# A minibinder for a bacterial MarR family transcriptional regulator

Target sequence: MSQKPSVKRINDKLIRVYTDILRMEEEELRKSQFRDLGIKEMHTIDAIGIHATPSSSDVAKRLHVTQGTLSVAINNLARKGYVERLHLESDKRVVNLRLSRKGRLMYRAHLAFHQKMVASFVKGFTEPQIELIERALDNLNEFIDEYRH

Starting binder: MSKKEEELEKLASFVIEVFEESGDFSFDGIVPLAKVIDDNPDASIEEILEKIYEAVGDPKGKKKVKEFKKEAKKQ

This is the structural model for those sequences.
Amino acid sequence: MSQKPSVKRINDKLIRVYTDILRMEEEELRKSQFRDLGIKEMHTIDAIGIHATPSSSDVAKRLHVTQGTLSVAINNLARKGYVERLHLESDKRVVNLRLSRKGRLMYRAHLAFHQKMVASFVKGFTEPQIELIERALDNLNEFIDEYRH
Amino acid sequence: MSKKEEELEKLASFVIEVFEESGDFSFDGIVPLAKVIDDNPDASIEEILEKIYEAVGDPKGKKKVKEFKKEAKKQ
């Protein structure tokens, strides 16, 4: 094995963490009043945002999907009562998106779930130690960004 | 965002702190508190805090709401 033991331990933990978080999210959705949603739809709600009215093209860029793929997701979310379409008076071809009341409740529940998890994750660390963790996450985000191109 | 919306989002952050004191990670566990925020855009901060207190089922969460109300009154 050419990897250092510390790198192997980090790798094993990373794989478990992202797998287990997704499983936890799916389980919480299934048990909740939001059980008509899938994970992708929950992340679409996140990408729209609670106090924003982004264009559909902006949301598609944020999610790294085609506008056609997003349109299908938005149709389903609108039918389920989570998202509203807004057409600009000045140009009806521009479609902006807004969360409904139910969409905002889902957004806040998902945010609370993640903030509680992060608080537990950083508990007991000093600010400089949290900054080191942040830098490590930035390295991973740079890898992901390069991979997408 | 208006000044009132900023105050409500600060309360939304406080709601998460109240929820943090519980061992509950459920999406349904946060919803009653989230509804107080979203359903009362015109209510005073004190009215919203009373509604949060009523909606919190956990004794530790209720204590944290009382502490927040005391801190707000000192200003």

Every structure and binding effect described here is inferred by computation, not observed in an experiment.

## The second helix and its flanking loops

What do histidine in place of the binder's Phe27 and glutamate in place of Asp28 do to the interaction? They are predicted to loosen it, so the starting design remains the incumbent. Phe27, on the second helix, lies against a largely nonpolar target patch that includes Leu29, Met42, Met106, Ala109 and Phe113, while Asp28 hydrogen-bonds to the target's Gln33. Histidine may be too polar for that patch, but the mutant's placement is uncertain, and either substitution could be responsible.

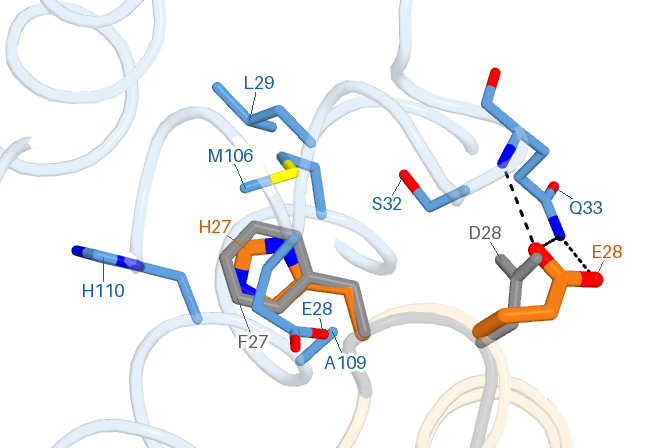
Histidine for Phe27 and glutamate for Asp28 near the target's Leu29, Gln33 and Met106, with old side chains gray, new ones orange and target residues blue. In every panel, a dashed line is a polar contact in that particular model; the text follows the consensus of the predictions, so the two can differ.

True or false: would a binder with tyrosine in place of Phe25, arginine in place of Ala34 and glutamate in place of Lys35 outperform the incumbent? False, it is predicted to fall far short. The loop residue Phe25 touches the target's Phe113, Lys116 and Met117, and Ala34 meets its Arg108. Glutamate should relieve the like-charge pairing of Lys35 with the target's Arg101, but arginine could create another at Arg108. No reliable structure emerges to test this.

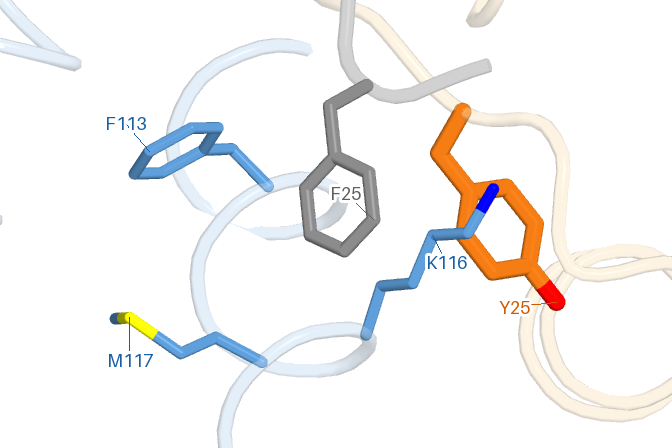
Tyrosine for Phe25, overlaid on the earlier pose beside the target's Phe113, Lys116 and Met117.

Do isoleucine in place of the binder's Phe25 and lysine in place of Ile30 weaken binding? Yes, greatly, according to the prediction. Ile30 covers the target's Ala109 and Ala112, which offer a charged side chain no partner. Lysine is therefore a plausible culprit, though the loop also loses a ring and the mutant cannot be placed with confidence.

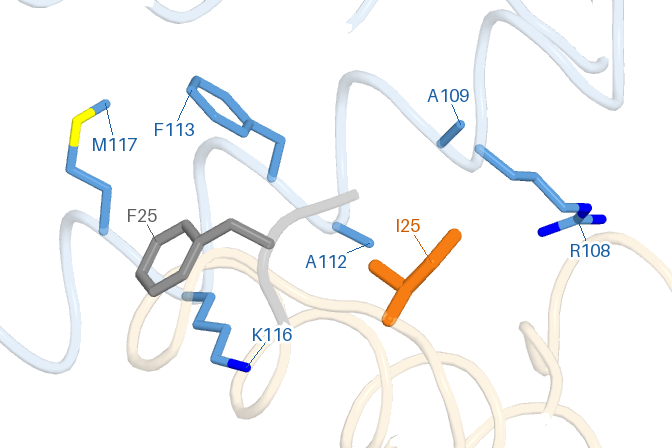
Isoleucine for Phe25, superimposed on the earlier pose near the target's Phe113, Lys116 and Met117.

Could you tell me how binding shifts, if at all, with tryptophan in place of the binder's Phe27, phenylalanine in place of Ala34 and glutamate in place of Pro41? Predicted binding shifts upward, and this mutant becomes the incumbent. Trp27 occupies much the same nonpolar patch with a larger ring system and adds a backbone hydrogen bond with the target's Glu28. The binder's new Phe34 reaches the target's Ala112 as well as Arg108. Glu41 forms a salt bridge with the target's Arg104, where proline made no lasting contact. Any of these could outweigh the contacts lost by the binder's Phe25 and Ile30.

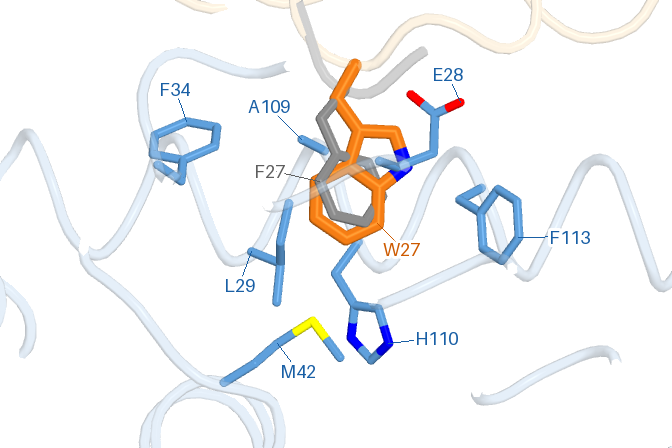
Tryptophan for Phe27 among the target's Glu28, Leu29, Met42 and Phe113.

I'm curious: do leucine in place of the binder's Ser22, threonine in place of Phe25 and asparagine in place of Asp39 leave the target more firmly bound? No, about as firmly in the model, so the incumbent stays. Thr25 still touches the target's Lys116, although binder positions 19, 22 and 24 lose backbone hydrogen bonds with it. Asn39 trades a salt bridge with the target's Arg101 for a hydrogen bond. The contacts do not explain why these losses cost so little.

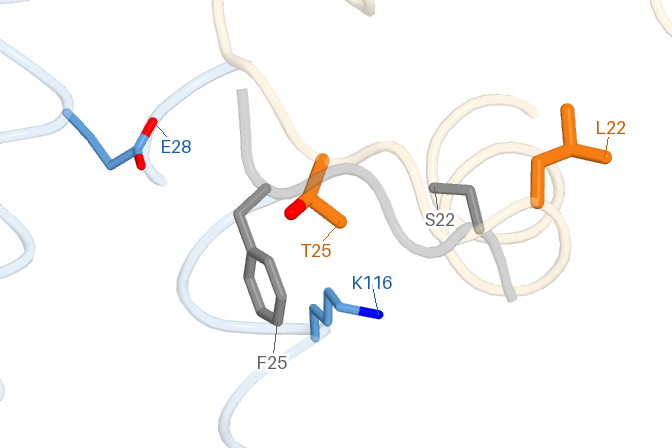
Threonine for Phe25 and leucine for Ser22, with the target's Glu28 and Lys116.

What happens to the interaction with glutamate in place of the binder's Phe19, arginine in place of Trp27 and asparagine in place of Asp28? It is predicted to loosen severely. Phe19, on the first helix, rests against the target's Ala112 and Lys116, and Asp28 against its Ser32. The mutant has no dependable pose, but exchanging two contacting rings for charged groups, one in the nonpolar patch, probably sacrifices much hydrophobic contact.

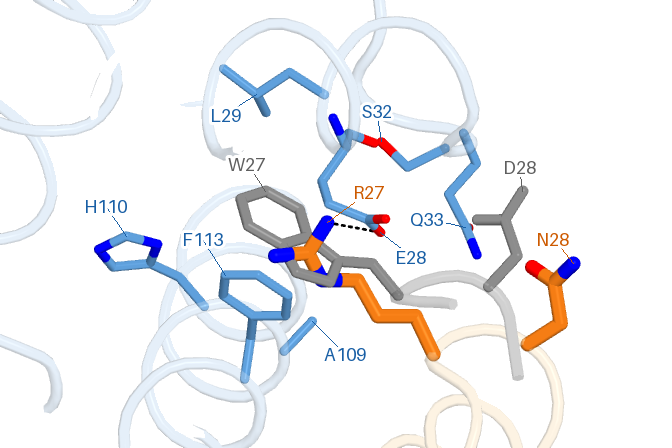
Arginine for Trp27 and asparagine for Asp28 near the target's Leu29, Ser32 and Phe113.

## The first helix and the nonpolar patch

True or false: would glutamate in place of the binder's Ala12 and glycine in place of Ser22 beat the incumbent? False, the mutant is expected to underperform. Ala12 only grazes the target's Arg108, and Ser22 makes a backbone hydrogen bond with its Lys116. Glutamate might have paired with the arginine, while glycine might make the loop too flexible, but the predicted arrangement is too uncertain to show either effect.

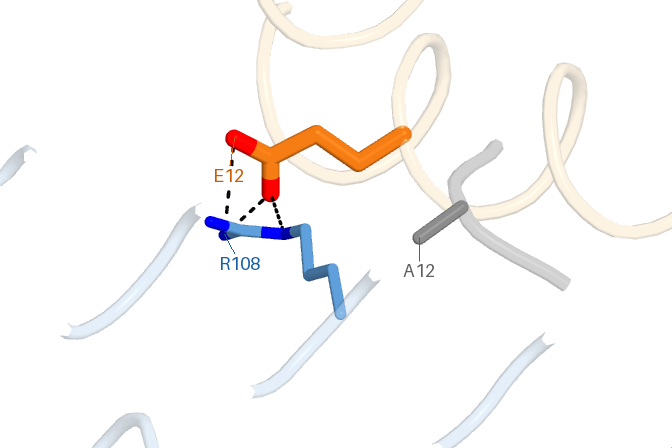
Glutamate for Ala12 beside the target's Arg108.

Do asparagine in place of the binder's Trp27, threonine in place of Asp28 and methionine in place of Lys35 weaken binding? Yes, the predicted loss is large. Asp28 and Lys35 touch the target's Ser32 and Leu105 respectively, whereas Trp27 spans a whole patch that a small amide could hardly cover. No trustworthy pose results. Histidine, arginine and asparagine at position 27 have all accompanied losses, suggesting a need for nonpolar bulk, though none is tested alone.

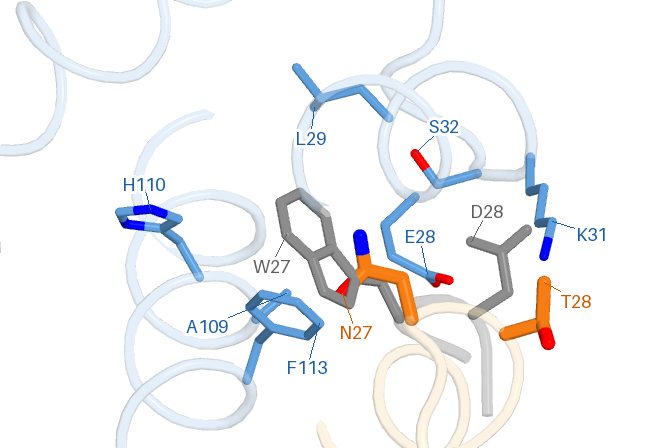
Asparagine for Trp27 and threonine for Asp28 near the target's Leu29, Ser32 and Phe113.

How does binding shift, if at all, with tyrosine in place of the binder's Phe19? It shifts upward in the prediction, making this the new incumbent. This lone substitution earns the credit, yet the contacts offer no clear reason. Tyr19 loses phenylalanine's steady hold on the target's Ala112 and Lys116. Meanwhile the binder's Phe25 gains the target's Ala112 and Phe113, and its Glu5 reaches the target's His51, so the added hydroxyl may act by reseating the binder.

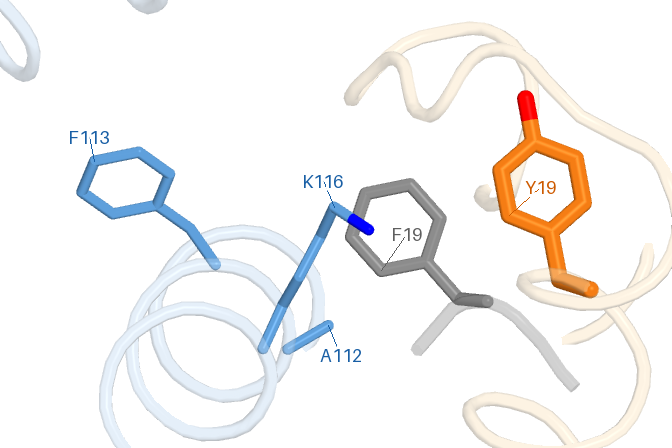
Tyrosine for Phe19 with the target's Ala112, Phe113 and Lys116.

I wonder, do tyrosine in place of the binder's Ala12 and isoleucine in place of Glu20 hold the target more firmly? Yes, more firmly by computation, and both are carried forward. Two marginal contacts on the first helix become substantial: Tyr12 lies against the target's Arg108, and Ile20 against its Gln115 and Lys116, with a backbone hydrogen bond to the latter. Tyr19 also engages Ala112 and Lys116, although the binder loses some contact with His51. Arginine and lysine have long hydrocarbon stems, which may be why uncharged, bulky neighbors suit them.

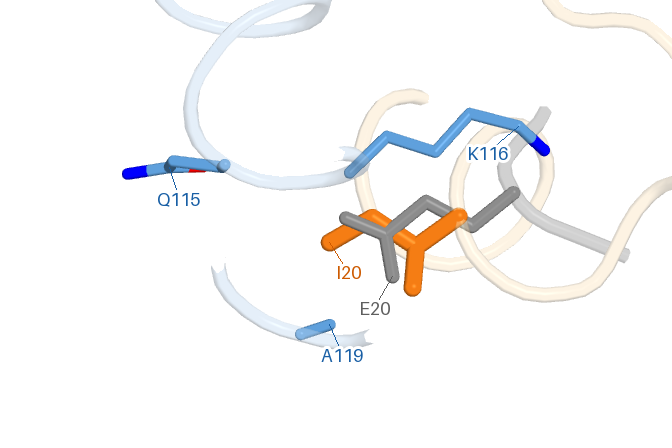
Isoleucine for Glu20 near the target's Gln115, Lys116 and Ala119, with the old binder overlaid on the new pose.

## The second helix and the preceding loop

What do asparagine in place of the binder's Asp28 and isoleucine in place of Val31 do to the interaction? They are predicted to tighten it, and this mutant takes over as incumbent. Asp28 has by now no persistent contact, whereas Asn28 hydrogen-bonds to the backbone of the target's Lys31. Val31 only brushes the target's Phe34, Leu105 and Ala109, but isoleucine, one carbon larger, settles against all three. Better filling and the new bond could both contribute.

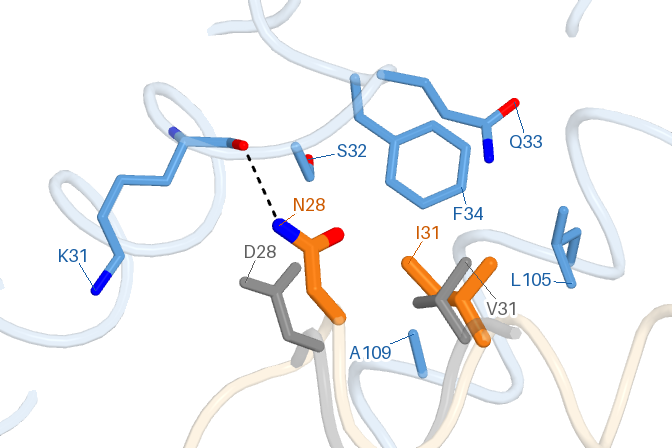
Isoleucine for Val31 and asparagine for Asp28, with the target's Lys31, Phe34, Leu105 and Ala109.

True or false: would alanine in place of the binder's Ser22 and glutamine in place of its Phe34 outperform the incumbent? False, they are predicted to do worse. Ala22 keeps the backbone bond with the target's Lys116. Gln34 hydrogen-bonds to the backbone of the target's Arg108 and Ala109 but gives up the ring's contacts with Leu105 and Ala112, and the binder's Asp24 and Asn28 lose their bonds. The new polar contacts apparently fail to repay these losses.

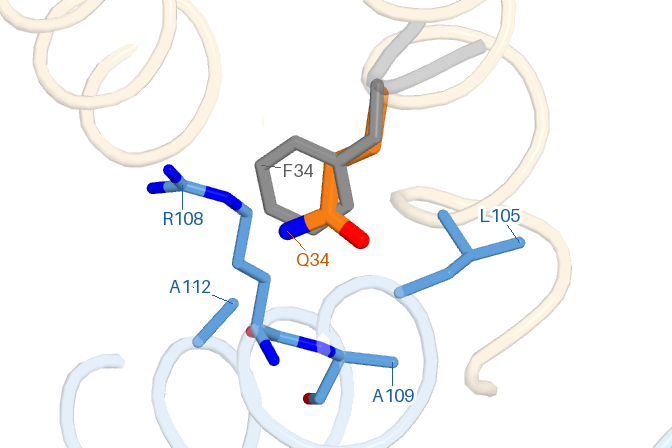
Glutamine for the binder's Phe34 beside the target's Leu105, Arg108, Ala109 and Ala112.

Do tyrosine in place of the binder's Phe25 and asparagine in place of Ser26 weaken binding? Yes, in the model they do. Tyr25 touches the target's Lys116 as phenylalanine does, and Asn26 merely skims its Glu28 and Lys31, much as serine skims Glu28. Such similar contacts leave the decline unexplained.

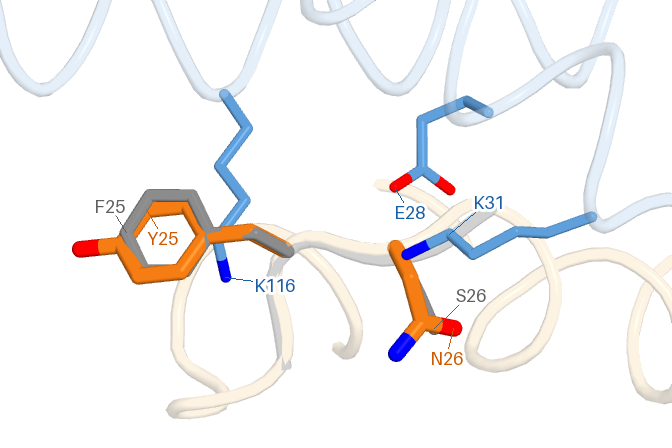
Tyrosine for Phe25 and asparagine for Ser26 near the target's Glu28, Lys31 and Lys116.

Can you say how binding shifts, if at all, with leucine in place of the binder's Phe25 and serine in place of Asp39? The predicted shift is downward. Leu25 retains the target's Lys116, while Ser39 loses a faint contact with its Arg101. Elsewhere the binder's Ile20 and Asn28 lose hydrogen bonds, and Ile31 parts from the target's Phe34, so the cost may be spread across the interface.

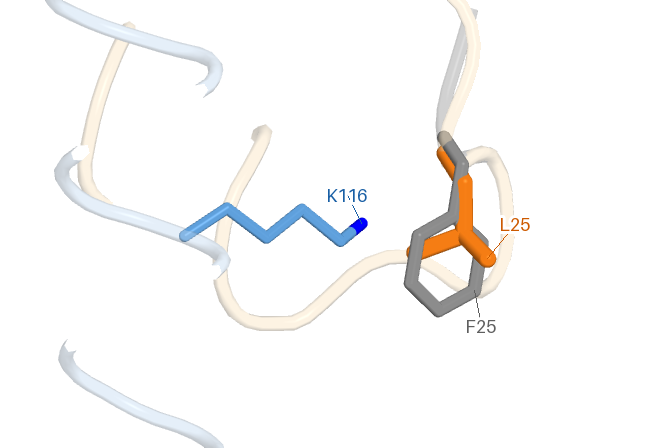
Leucine for Phe25 beside the target's Lys116.

## The edges of the interface

I'd welcome your view: do threonine in place of the binder's Glu9 and leucine in place of Ile20 secure the target more firmly? No, less firmly, the prediction says. Glu9 hydrogen-bonds to the target's His51 and forms a salt bridge with its Arg108; short, neutral threonine does neither. Leu20 still meets the target's Gln115 and Lys116 but lacks the backbone bond, and the binder's Ile16 loses its contacts. The first helix seems less well anchored, through either substitution or both.

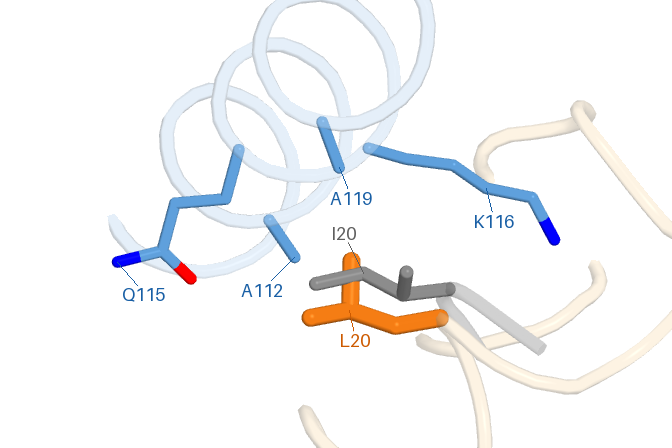
Leucine for Ile20 near the target's Gln115, Lys116 and Ala119.

What do threonine in place of the binder's Phe25, valine in place of Ile30 and asparagine in place of Asp39 do to the interaction? Nothing notable is predicted, and the incumbent stands. Each keeps its predecessor's target partner: Lys116, Ala112 and, faintly, Arg101. The binder's Asn28 loses its hydrogen bond while Lys35 gains one to the target's Gln33, perhaps an even trade.

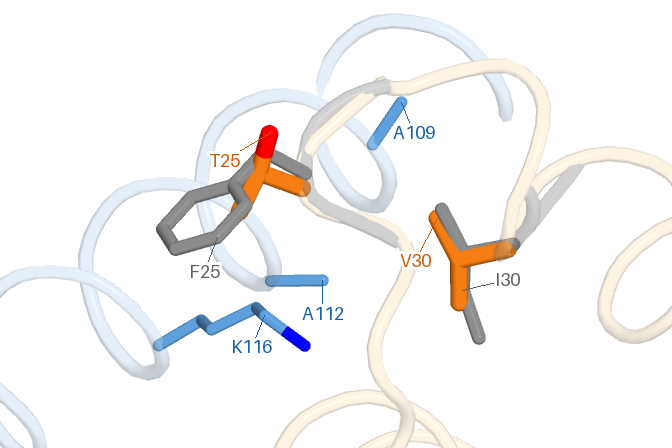
Threonine for Phe25 and valine for Ile30, with the target's Ala109, Ala112 and Lys116.

True or false: would glutamine in place of the binder's Asp38 beat the incumbent? False, the two roughly tie in the prediction, so aspartate stays. Gln38, late in the second helix, keeps the backbone bond with the target's Arg101, adds another hydrogen bond and lies against that residue. The extra contact may only offset the loss of a negative charge beside arginine.

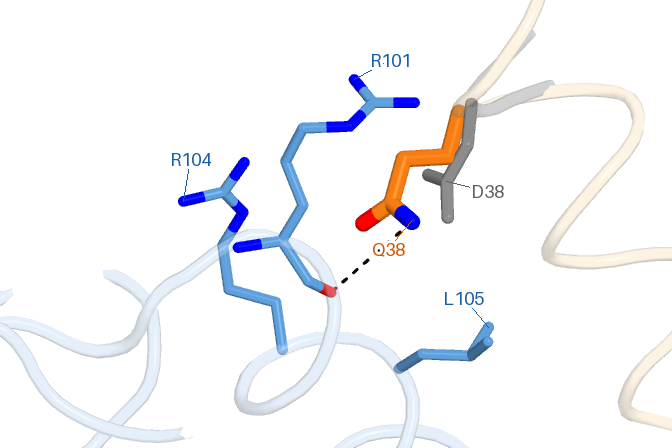
Glutamine for Asp38 near the target's Arg101, Arg104 and Leu105.

Do leucine in place of the binder's Glu21, leucine in place of Ser22 and alanine in place of Val65 weaken binding? Yes, they are expected to. Position 21 on the first helix and position 65 on the fourth make no sustained target contact before or after, and Leu22 keeps the backbone bond with the target's Lys116. Yet the binder's Asp24, Trp27 and Ile30 each lose a contact, suggesting an indirect effect on its shape or seating.

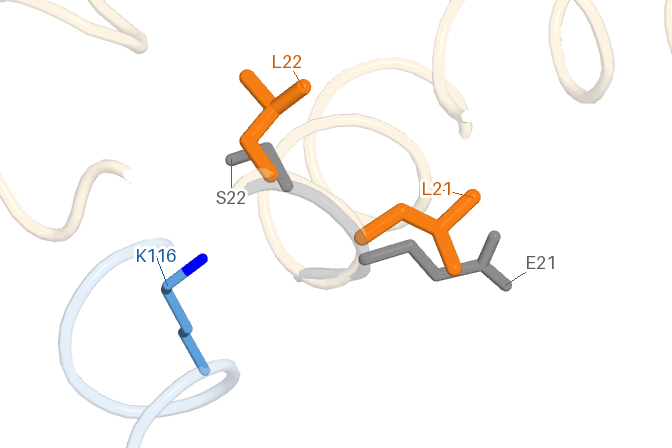
Leucines for Glu21 and Ser22, with the target's Lys116.

## What the target wants

The best design is the incumbent that acquired Asn28 and Ile31, and it also carries Tyr12, Tyr19, Ile20, Trp27, Phe34 and Glu41. It is predicted to bind far better than the start, with a confidently modelled interface.

Final binder: MSKKEEELEKLYSFVIEVYIESGDFSWNGIIPLFKVIDDNEDASIEEILEKIYEAVGDPKGKKKVKEFKKEAKKQ

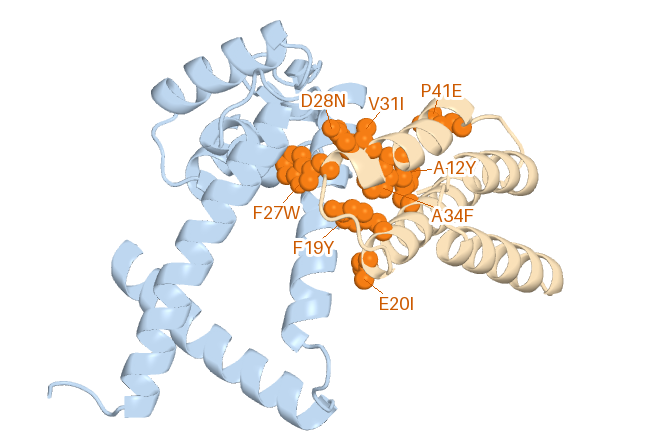
The whole final complex, with the target pale blue, the binder pale orange and side chains that differ from the start as orange spheres.

The predictions favor a large aromatic residue at binder position 27, against the target's Leu29, Met42, Met106 and Phe113. Beside it, they favor isoleucine at 31 and phenylalanine at 34 over the target's Leu105, Ala109 and Ala112, with a nonpolar residue at 30. On the first helix, they favor tyrosines at 12 and 19 and isoleucine at 20, along the target's Arg108, Gln115 and Lys116. Only Tyr19 shows its benefit in isolation.

Around this core, the favored design keeps polar links from binder to target: Glu9 to His51 and Arg108, Asn28 to Lys31, the loop at 22 and 24 to Lys116, and Glu41 to an arginine, Arg101 in the final model. Threonine at 25, glutamine at 38 and asparagine at 39 appear tolerated. The predictions argue against strongly polar or charged replacements at 27, 30 and 34, and against assuming that an extra hydrogen bond will improve binding.